# Design review: a nanobody against the chaperone SycN

The target was the type III secretion chaperone SycN from Pseudoalteromonas: MTDWLESSLDGFLAKLGLPMQPWQSSPHLSLQFDGDITCEISVLDSQLMVSFLTPIVLSSQTQVLAYLTKMNPIHFQKGQFFRYHWYQNQAIVQLNLAHEEVTEIALEQAFTALLNESQTIKAL

The starting binder was a nanobody (VHH): EVQLVESGGGQVETGGSLRLSCQASGSISSLALMAWFRQRPGKEREFVATIWIKSGSTTYGSSVKGRFTISRDNAKSTVYLQMNSLKPEDTAVYYCYAFKYRSSSWGQGTQVTVSS

In silico complex, binder last:
């Protein structure tokens, strides 16, 4: 893990109002947002993984599962590639960034894309 | 919790312009981002534009890119959506959204109607 990667992550967290994270000893961060949406950030060997997890009430699960199936043929926008999963009544939207692509601006863009897609899913 | 007051909606002809405003109840400098979403008749709510308050970085939905511009005025605690070259398919209720960690807020929405 490079000093530049950690600096970019902590600079991004500061924009969210969060303190620095000990990324070397804890390379995973889970942030629970308004309405039970969770953002997970994981520093893996060669990439950063950012995921939004949105709990789906029983009455909406059919509509959301149909949406995820429709969107899972690759949703490519602006060099980004969403992956969609379903796990334990949660819709999951995920982006990966290579370590060398991680900047504060790239993190802002990834977070924005995931937040917007999760809000779309939540509104179904 | 930040309260959001939208204004600037109304009726306009195809090819026309409108500017929406969203005023926050306090300084927006503590927010992470503000955004506009819209809901067209019979459709799901969709993303229109986002601005990160500190960096000024912006992102647009593909259907509005090149026609709409999001901007902010920190001194007035206000975010704008300048809508140019309007089309009938832009007819929707437009919602302002503000995000801060552990907190988010929606405006009540403002109607935009584009006539042919």
């Amino acid at each position: 893990m490079t000093d530049w990667l950690e600096s970019s992550l902590d600079g991004f967290l500061a924009k969210l109002g969060l303190p620095m994270q000990p990324w070397q000893s804890s390379p995973h961060l889970s942030l629970q947002f308004d309405g039970d949406i969770t953002c997970e950030i994981s520093v893996l060997d060669s990439q950063l993984m950012v995921s939004f997890l949105t709990p789906i009430v029983l009455s909406s699960q059919t509509q959301v599962l149909a949406y995820l199936t429709k969107m899972n043929p690759i949703h490519f926008q602006k060099g980004q590639f969403f992956r969609y999963h379903w796990y334990q009544n949660q819709a999951i939207v995920q982006l990966n960034l290579a370590h060398e692509e991680v900047t504060e601006i790239a993190l802002e863009q990834a977070f924005t894309a995931l937040l917007n897609e999760s809000q779309t899913i939540k509104a179904l | 919790e930040v309260q959001l007051v939208e204004s600037g909606g109304g009726q306009v002809e195809t090819g026309g312009s409108l500017r929406l405003s969203c005023q926050a109840s306090g300084s927006i400098s503590s927010l992470a981002l503000m955004a506009w979403f819209r809901q067209r008749p019979g459709k799901e709510r969709e993303f229109v534009a986002t601005i990160w308050i500190k960096s000024g970085s912006t992102t647009y939905g593909s259907s509005v890119k090149g026609r709409f511009t999001i901007s902010r005025d920190n001194a007035k605690s206000t975010v704008y959506l300048q809508m140019n070259s309007l089309k009938p398919e832009d007819t929707a209720v437009y919602y302002c959204y503000a995000f801060k960690y552990r907190s988010s807020s929606w405006g009540q929405g403002t109607q935009v109607t584009v006539s042919s």

All structures and binding effects described here were computed, and none was measured. Residues are numbered sequentially along each chain, not by an antibody scheme.

The site combined helical residues of the target, including Phe12, Leu16, Phe111 and Leu115, with a strand carrying Leu31 and Phe33. Alongside these hydrophobic side chains lay the polar Asp34, Glu108, Thr112, Asn116 and Gln119. The starting nanobody met this surface with all three CDRs and two framework phenylalanines. Each variant was built on the incumbent, the best design so far, and compared with it.

## CDR3 and the target's strand

The first variant changed tyrosine 101 to methionine and arginine 102 to glutamate. Tyr101 had rested against target Leu18, Leu31 and Phe33, while Arg102 only grazed Gln32. The model suggested that the pair raised affinity, and both were carried forward. Met101 kept the tyrosine's partners and added target Leu16, whereas Glu102 made no lasting contact. A flexible side chain may have fitted this hydrophobic patch better, though the charge reversal could also have contributed.

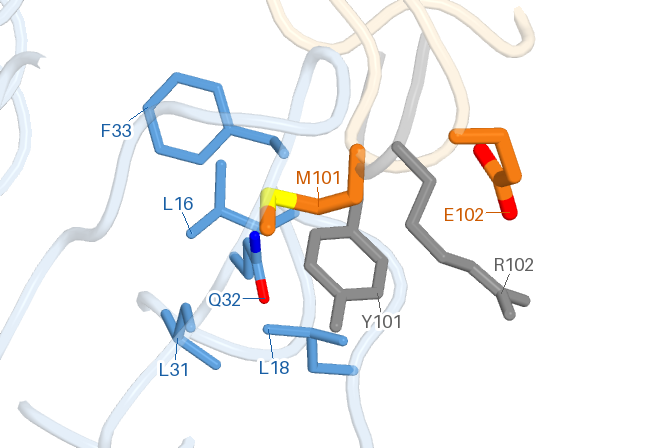
Tyrosine 101 to methionine and arginine 102 to glutamate near target Leu16, Leu31, Gln32 and Phe33, with old side chains gray, new ones orange and target residues blue. Each close-up shows one of several predicted models, with close polar atoms joined by dashes; the description keeps to bonds found in a majority of the models.

Next came tyrosine 97 to arginine with methionine 101 to phenylalanine. Tyr97 had brushed target Asp34, Leu115 and Gln119, and Met101 had occupied the hydrophobic patch. Grafting these onto the incumbent greatly loosened its predicted grip. No reliable pose emerged, so contacts could not show whether the added charge or the rigid ring was responsible.

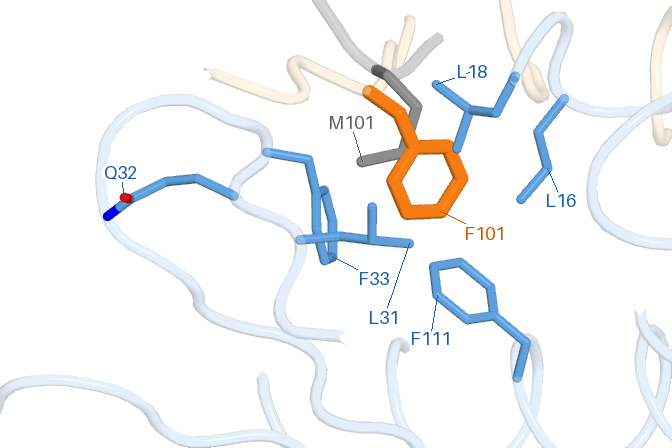
Methionine 101 to phenylalanine, with target Leu16, Leu18, Leu31 and Phe33.

## CDR2 and target Glu108

Serine 57 to threonine altered a CDR2 residue that had lightly touched target Ile105 and Glu108. Against the incumbent, computed binding was better, and the substitution was kept. Thr57 hydrogen-bonded to Glu108, perhaps because its branched side chain held the hydroxyl in place. Binder Trp52 also gained a hydrogen bond to the Glu108 backbone and Lys54 met target Lys15, although Met101 lost target Leu18.

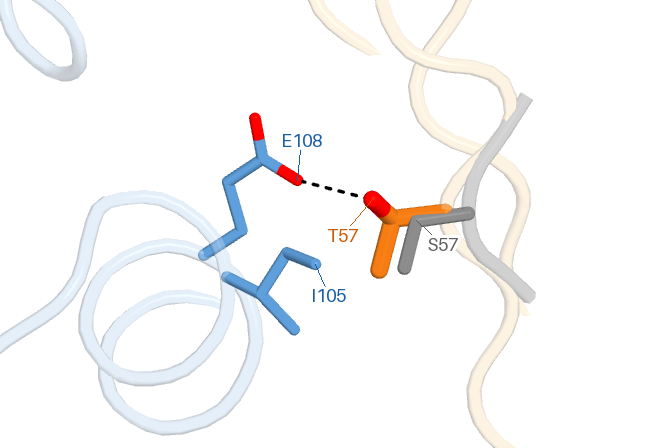
Serine 57 to threonine, with target Ile105 and Glu108.

Threonine 57 to lysine was then paired with tyrosine 97 to glutamine, replacing hydrogen-bond partners of target Glu108 and Gln119, respectively. Predicted binding strength seemed far lower than the incumbent's. Lysine might have been expected to suit a glutamate, but the nanobody could not be placed with confidence, and the cause remained unresolved.

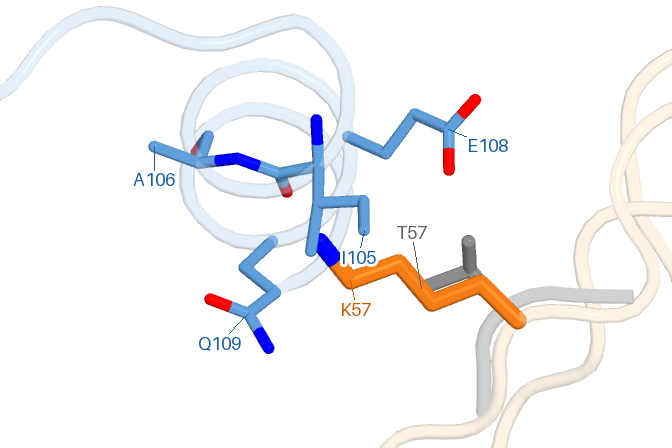
Threonine 57 to lysine, laid onto the earlier design's pose, with target Ile105, Glu108 and Gln109.

## CDR1, CDR2 and the helix around target Leu115

Another variant changed leucine 33 to valine in CDR1 and serine 103 to threonine in CDR3. Leu33 had leaned on target Leu115, and Ser103 had skimmed Asp34. When these were introduced, the modelled complex was much weaker and had no dependable pose. Valine may have been too short to reach the helix, but its effect was not isolated.

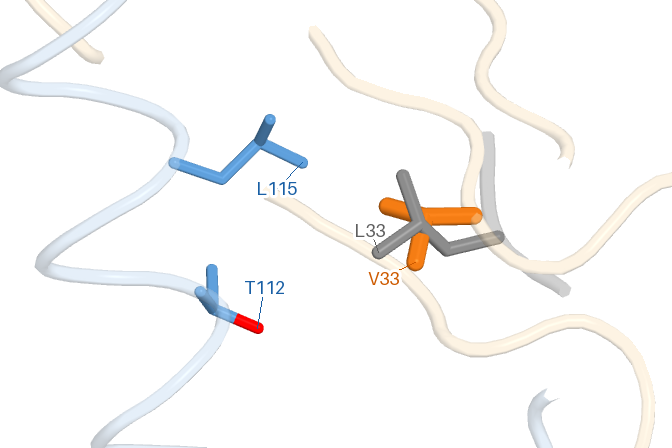
Leucine 33 to valine, with target Thr112 and Leu115.

Leucine 33 to phenylalanine came with threonine 50 to proline in CDR2, where the old residues had contacted target Leu115 and Thr112, respectively. This variant was a keeper, predicted to bind better, and became the incumbent. Binder Phe33 spanned target Phe111, Thr112 and Leu115, while Pro50 stayed against Thr112. Binder Trp52 and Tyr97 each traded a hydrogen bond for a packing contact, and framework Phe37 lost target Asn116. Broader coverage of the helix by the ring plausibly helped, although proline may have shared the credit.

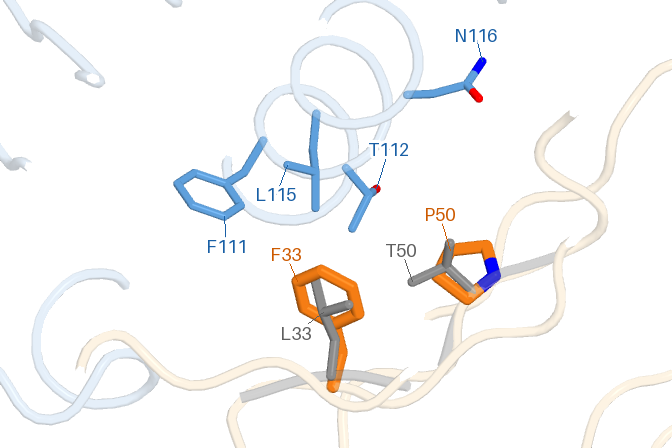
Leucine 33 to phenylalanine and threonine 50 to proline, with target Phe111, Thr112 and Leu115.

Serine 30 to asparagine in CDR1 accompanied threonine 59 to serine in CDR2. Ser30 had made no stable contact, and Thr59 had only just reached target Gln109. The model suggested that affinity stayed about where it was, so the incumbent stood. Neither new residue engaged the target steadily, consistent with peripheral positions.

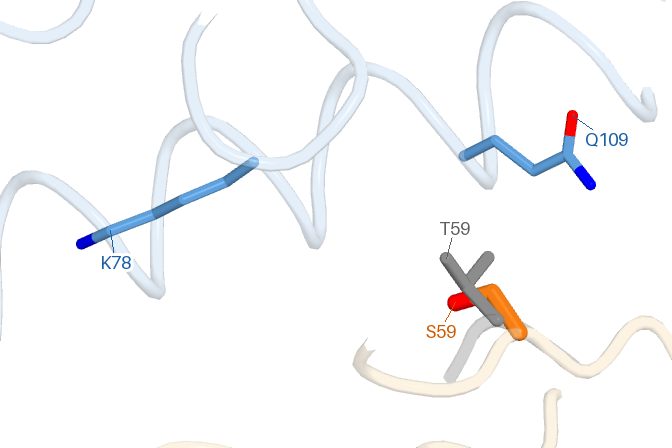
Threonine 59 to serine, with target Lys78 and Gln109.

## The hydrophobic center and its rim

Phenylalanine 99 to tyrosine added a hydroxyl to a CDR3 ring seated among target Leu16, Phe33 and Phe111. This single substitution sharply loosened the predicted grip. Tyr99 lost Phe111, and binder Met101 lost target Leu16, Leu31 and Phe33. The hydroxyl was probably hard to accommodate among nonpolar side chains and may have displaced the loop.

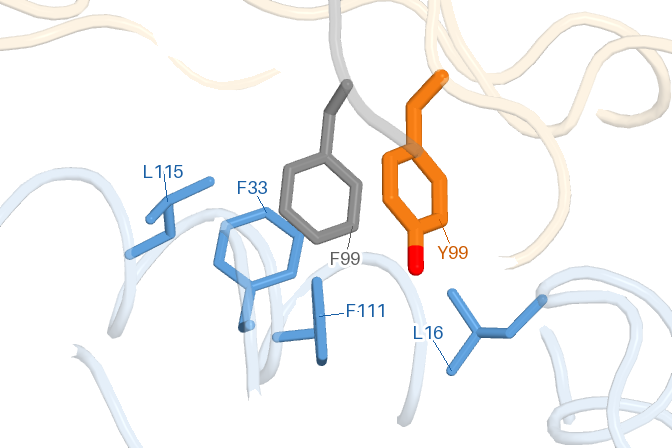
Phenylalanine 99 to tyrosine, with target Leu16, Phe33 and Phe111.

Serine 55 to phenylalanine in CDR2 was combined with tyrosine 97 to glutamine. Ser55 had hydrogen-bonded to target Glu108, and Tyr97 had lain against Leu115. Relative to the incumbent, computed binding was far worse, with no trustworthy pose. Losing either the serine's hydroxyl or the tyrosine's ring could have mattered. Every variant that replaced Tyr97 fared badly, but each carried a second substitution.

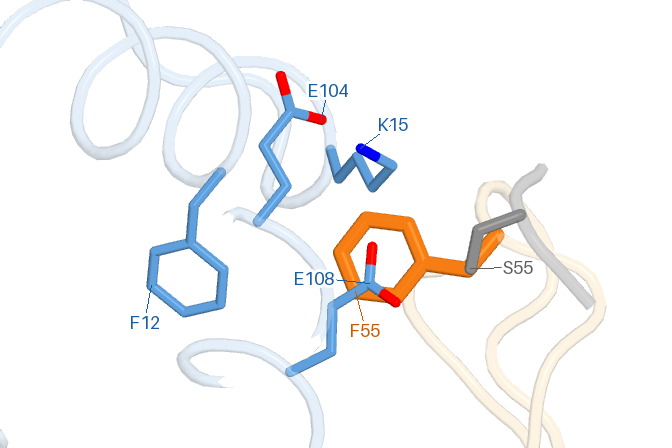
Serine 55 to phenylalanine, laid onto the earlier design's pose, with target Phe12, Lys15 and Glu108.

Lysine 54 to glutamate and serine 103 to glycine followed. In this incumbent Lys54 had no persistent partner, and Ser103 hardly reached target Asp34. Predicted binding strength seemed level with the incumbent's, and neither was adopted. Glu54 grazed target Lys15, binder Trp52 lost that lysine, and Tyr97 gained a hydrogen bond to Asp34. These small shifts may have offset one another.

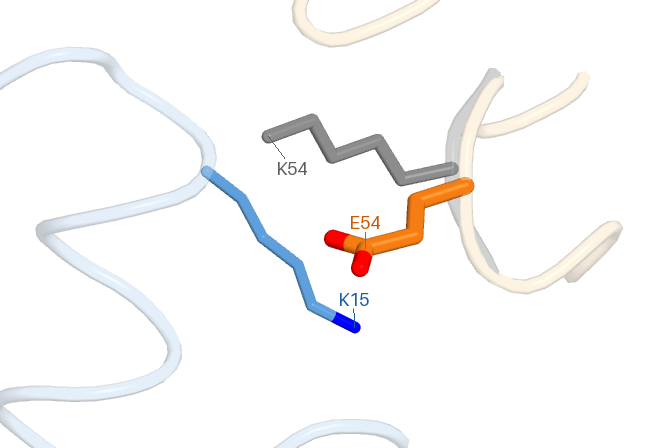
Lysine 54 to glutamate, with target Lys15.

Threonine 59 to serine was also tried alone, removing a methyl group from a residue that brushed target Gln109. When it was introduced, the modelled complex was about as tight as before, and Thr59 stayed. Ser59 glanced off target Thr112 instead, apparently exchanging one marginal contact for another.

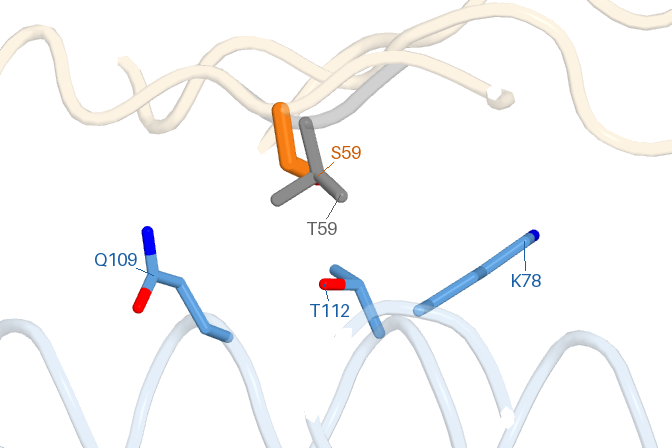
Threonine 59 to serine, with target Lys78, Gln109 and Thr112.

Threonine 59 to glutamate and phenylalanine 99 to leucine changed both that rim position and the ring touching target Leu16, Phe33 and Phe111. The variant was dropped, being predicted to bind far worse. Its pose was uncertain. Leucine may have underfilled the hydrophobic center, although an effect of the new charge could not be excluded.

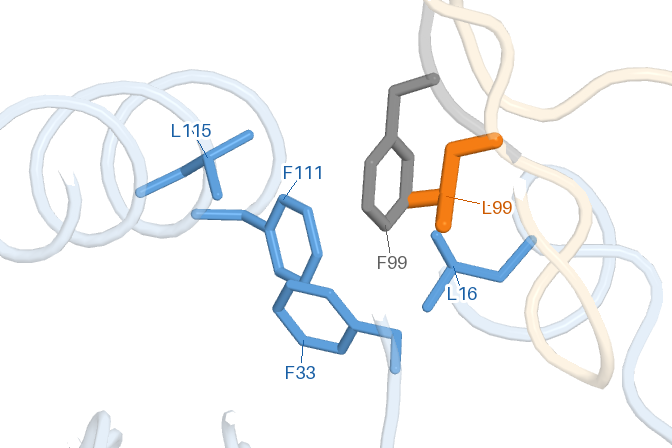
Phenylalanine 99 to leucine, with target Leu16, Phe33 and Phe111.

Proline 50 to valine, at the contact with target Thr112, was paired with phenylalanine 99 to alanine, at the same hydrophobic center. The model suggested much lower affinity and settled on no convincing pose. Removing the ring probably left a gap, but the loss of proline was not tested separately.

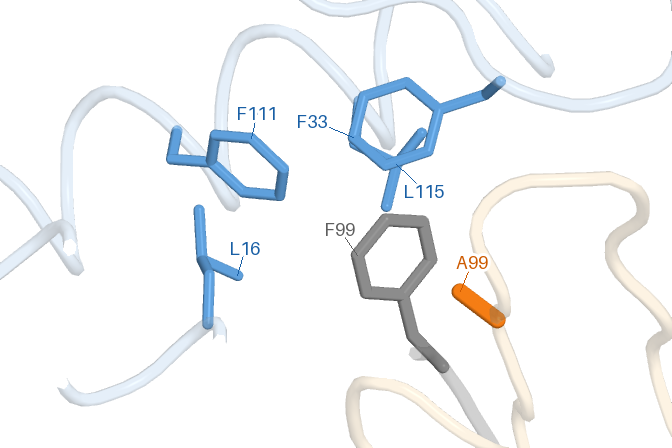
Phenylalanine 99 to alanine, with target Leu16, Phe33 and Phe111.

## Across the strand and the helix

Phenylalanine 33 to leucine and methionine 101 to tyrosine restored two of the binder's starting residues. The phenylalanine had covered target Phe111, Thr112 and Leu115, and the methionine target Leu16, Leu31 and Phe33. Grafting the pair back greatly loosened the predicted grip. Leu33 scarcely reached Leu115, and Tyr101 contacted only target Leu18 and Leu31. Binder Trp52 and Thr57 also lost packing. New hydrogen bonds, from Trp52 to target Thr112 and between the backbones of Glu102 and target Asp34, apparently did not compensate.

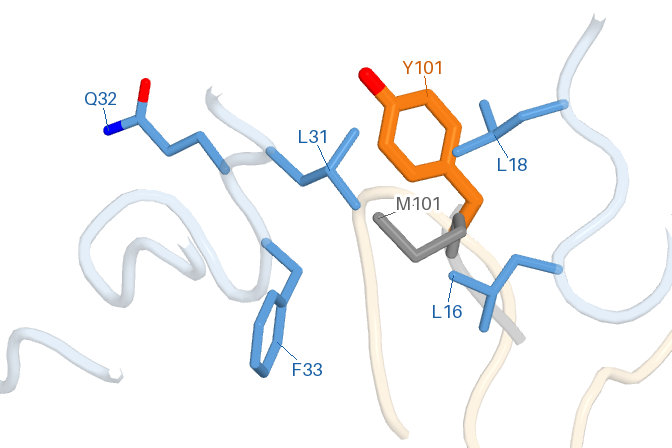
Methionine 101 to tyrosine, with target Leu16, Leu18, Leu31 and Phe33.

Methionine 101 to leucine, at the same patch, came with serine 104 to glycine, which removed a CDR3 side chain hydrogen-bonded to target Asp34. Against the incumbent, computed binding was worse. Leu101 touched target Leu18 and Phe33 but not Leu16 or Leu31, Gly104 barely met Asp34, and binder Trp52 lost target Lys15. Either leucine's branched shape or the missing hydroxyl could have explained the decline.

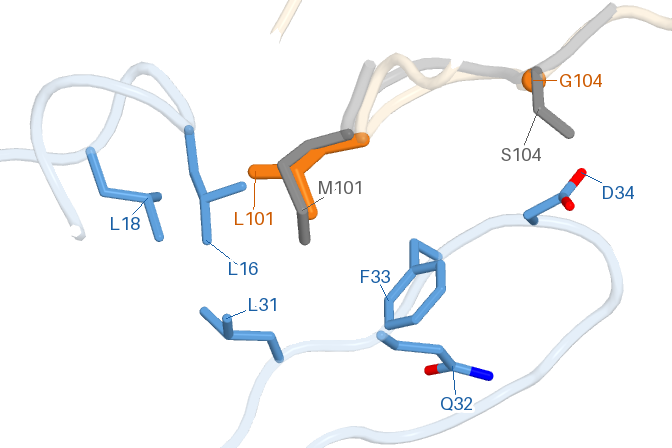
Methionine 101 to leucine and serine 104 to glycine, with target Leu16, Leu18, Leu31, Phe33 and Asp34.

Phenylalanine 33 to leucine was then combined with serine 104 to alanine, replacing the binder's ring on the helix and its hydroxyl at target Asp34. Predicted binding strength seemed far below the incumbent's. Leu33 made only slight contact with target Leu115, as did Ala104 with Asp34, and binder Trp52 swapped packing on Thr112 for a hydrogen bond. Both returns to leucine thus pointed toward a preference for the larger ring, though neither isolated it.

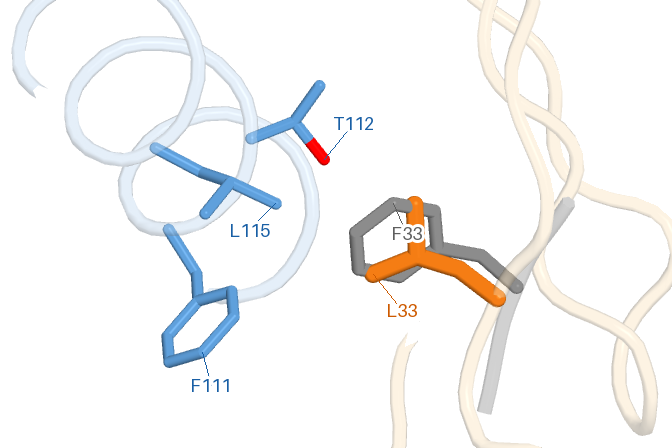
Binder phenylalanine 33 to leucine, with target Phe111, Thr112 and Leu115.

Threonine 59 to tryptophan put a bulky ring where the threonine had skimmed target Gln109. The variant brought no clear predicted gain or loss and was not kept. Trp59 lay against target Gln109, Thr112 and Ala113 and hydrogen-bonded to Thr112. The added contacts did not explain the unchanged outcome.

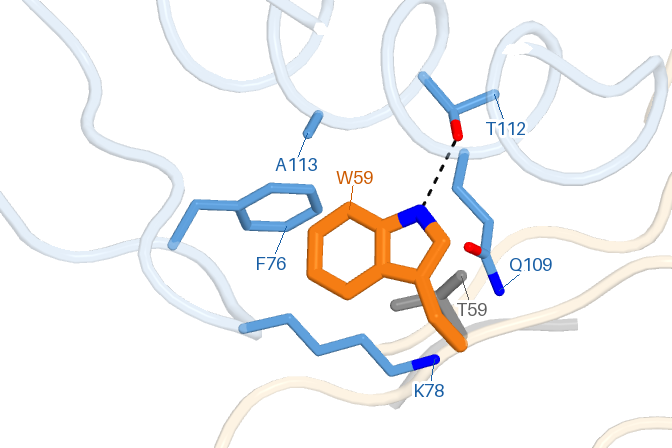
Threonine 59 to tryptophan, with target Gln109, Thr112 and Ala113.

## The whole interface

The best design overall was: EVQLVESGGGQVETGGSLRLSCQASGSISSLAFMAWFRQRPGKEREFVAPIWIKSGTTTYGSSVKGRFTISRDNAKSTVYLQMNSLKPEDTAVYYCYAFKMESSSWGQGTQVTVSS

It carried leucine 33 to phenylalanine, threonine 50 to proline, serine 57 to threonine, tyrosine 101 to methionine and arginine 102 to glutamate. It was predicted to bind far better than the starting nanobody, with a confidently modelled interface.

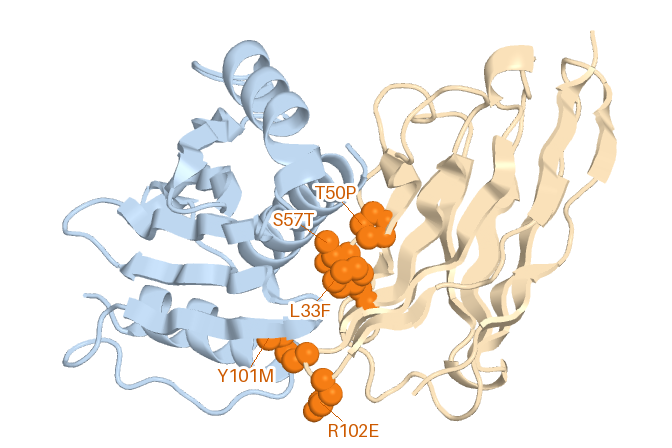
The final complex, with the target pale blue, the binder pale orange and side chains that differ from the start as orange spheres.

The predictions favored a closely fitted hydrophobic center. Binder Phe99 sat against target Leu16, Phe33 and Phe111, with a flexible Met101 alongside. On the helix, the favored design placed an aromatic residue at binder position 33, Pro50 against target Thr112 and Tyr97 against Leu115. Binder Trp52 and framework Phe37 and Phe47 also contributed contacts but were never varied. Around the center, the predictions favored small hydroxyl side chains facing the target's acids: Ser55 and Thr57 at Glu108, and Ser104 at Asp34.

The clearest thing to avoid was a hydroxyl on the ring at binder position 99. Paired substitutions also argued against smaller residues at 33 or 99, aromatic rings at 101, and replacing Tyr97 or the small hydrogen-bond donors. Positions 30, 54, 59 and 103 each tolerated some change, but none offered a predicted gain.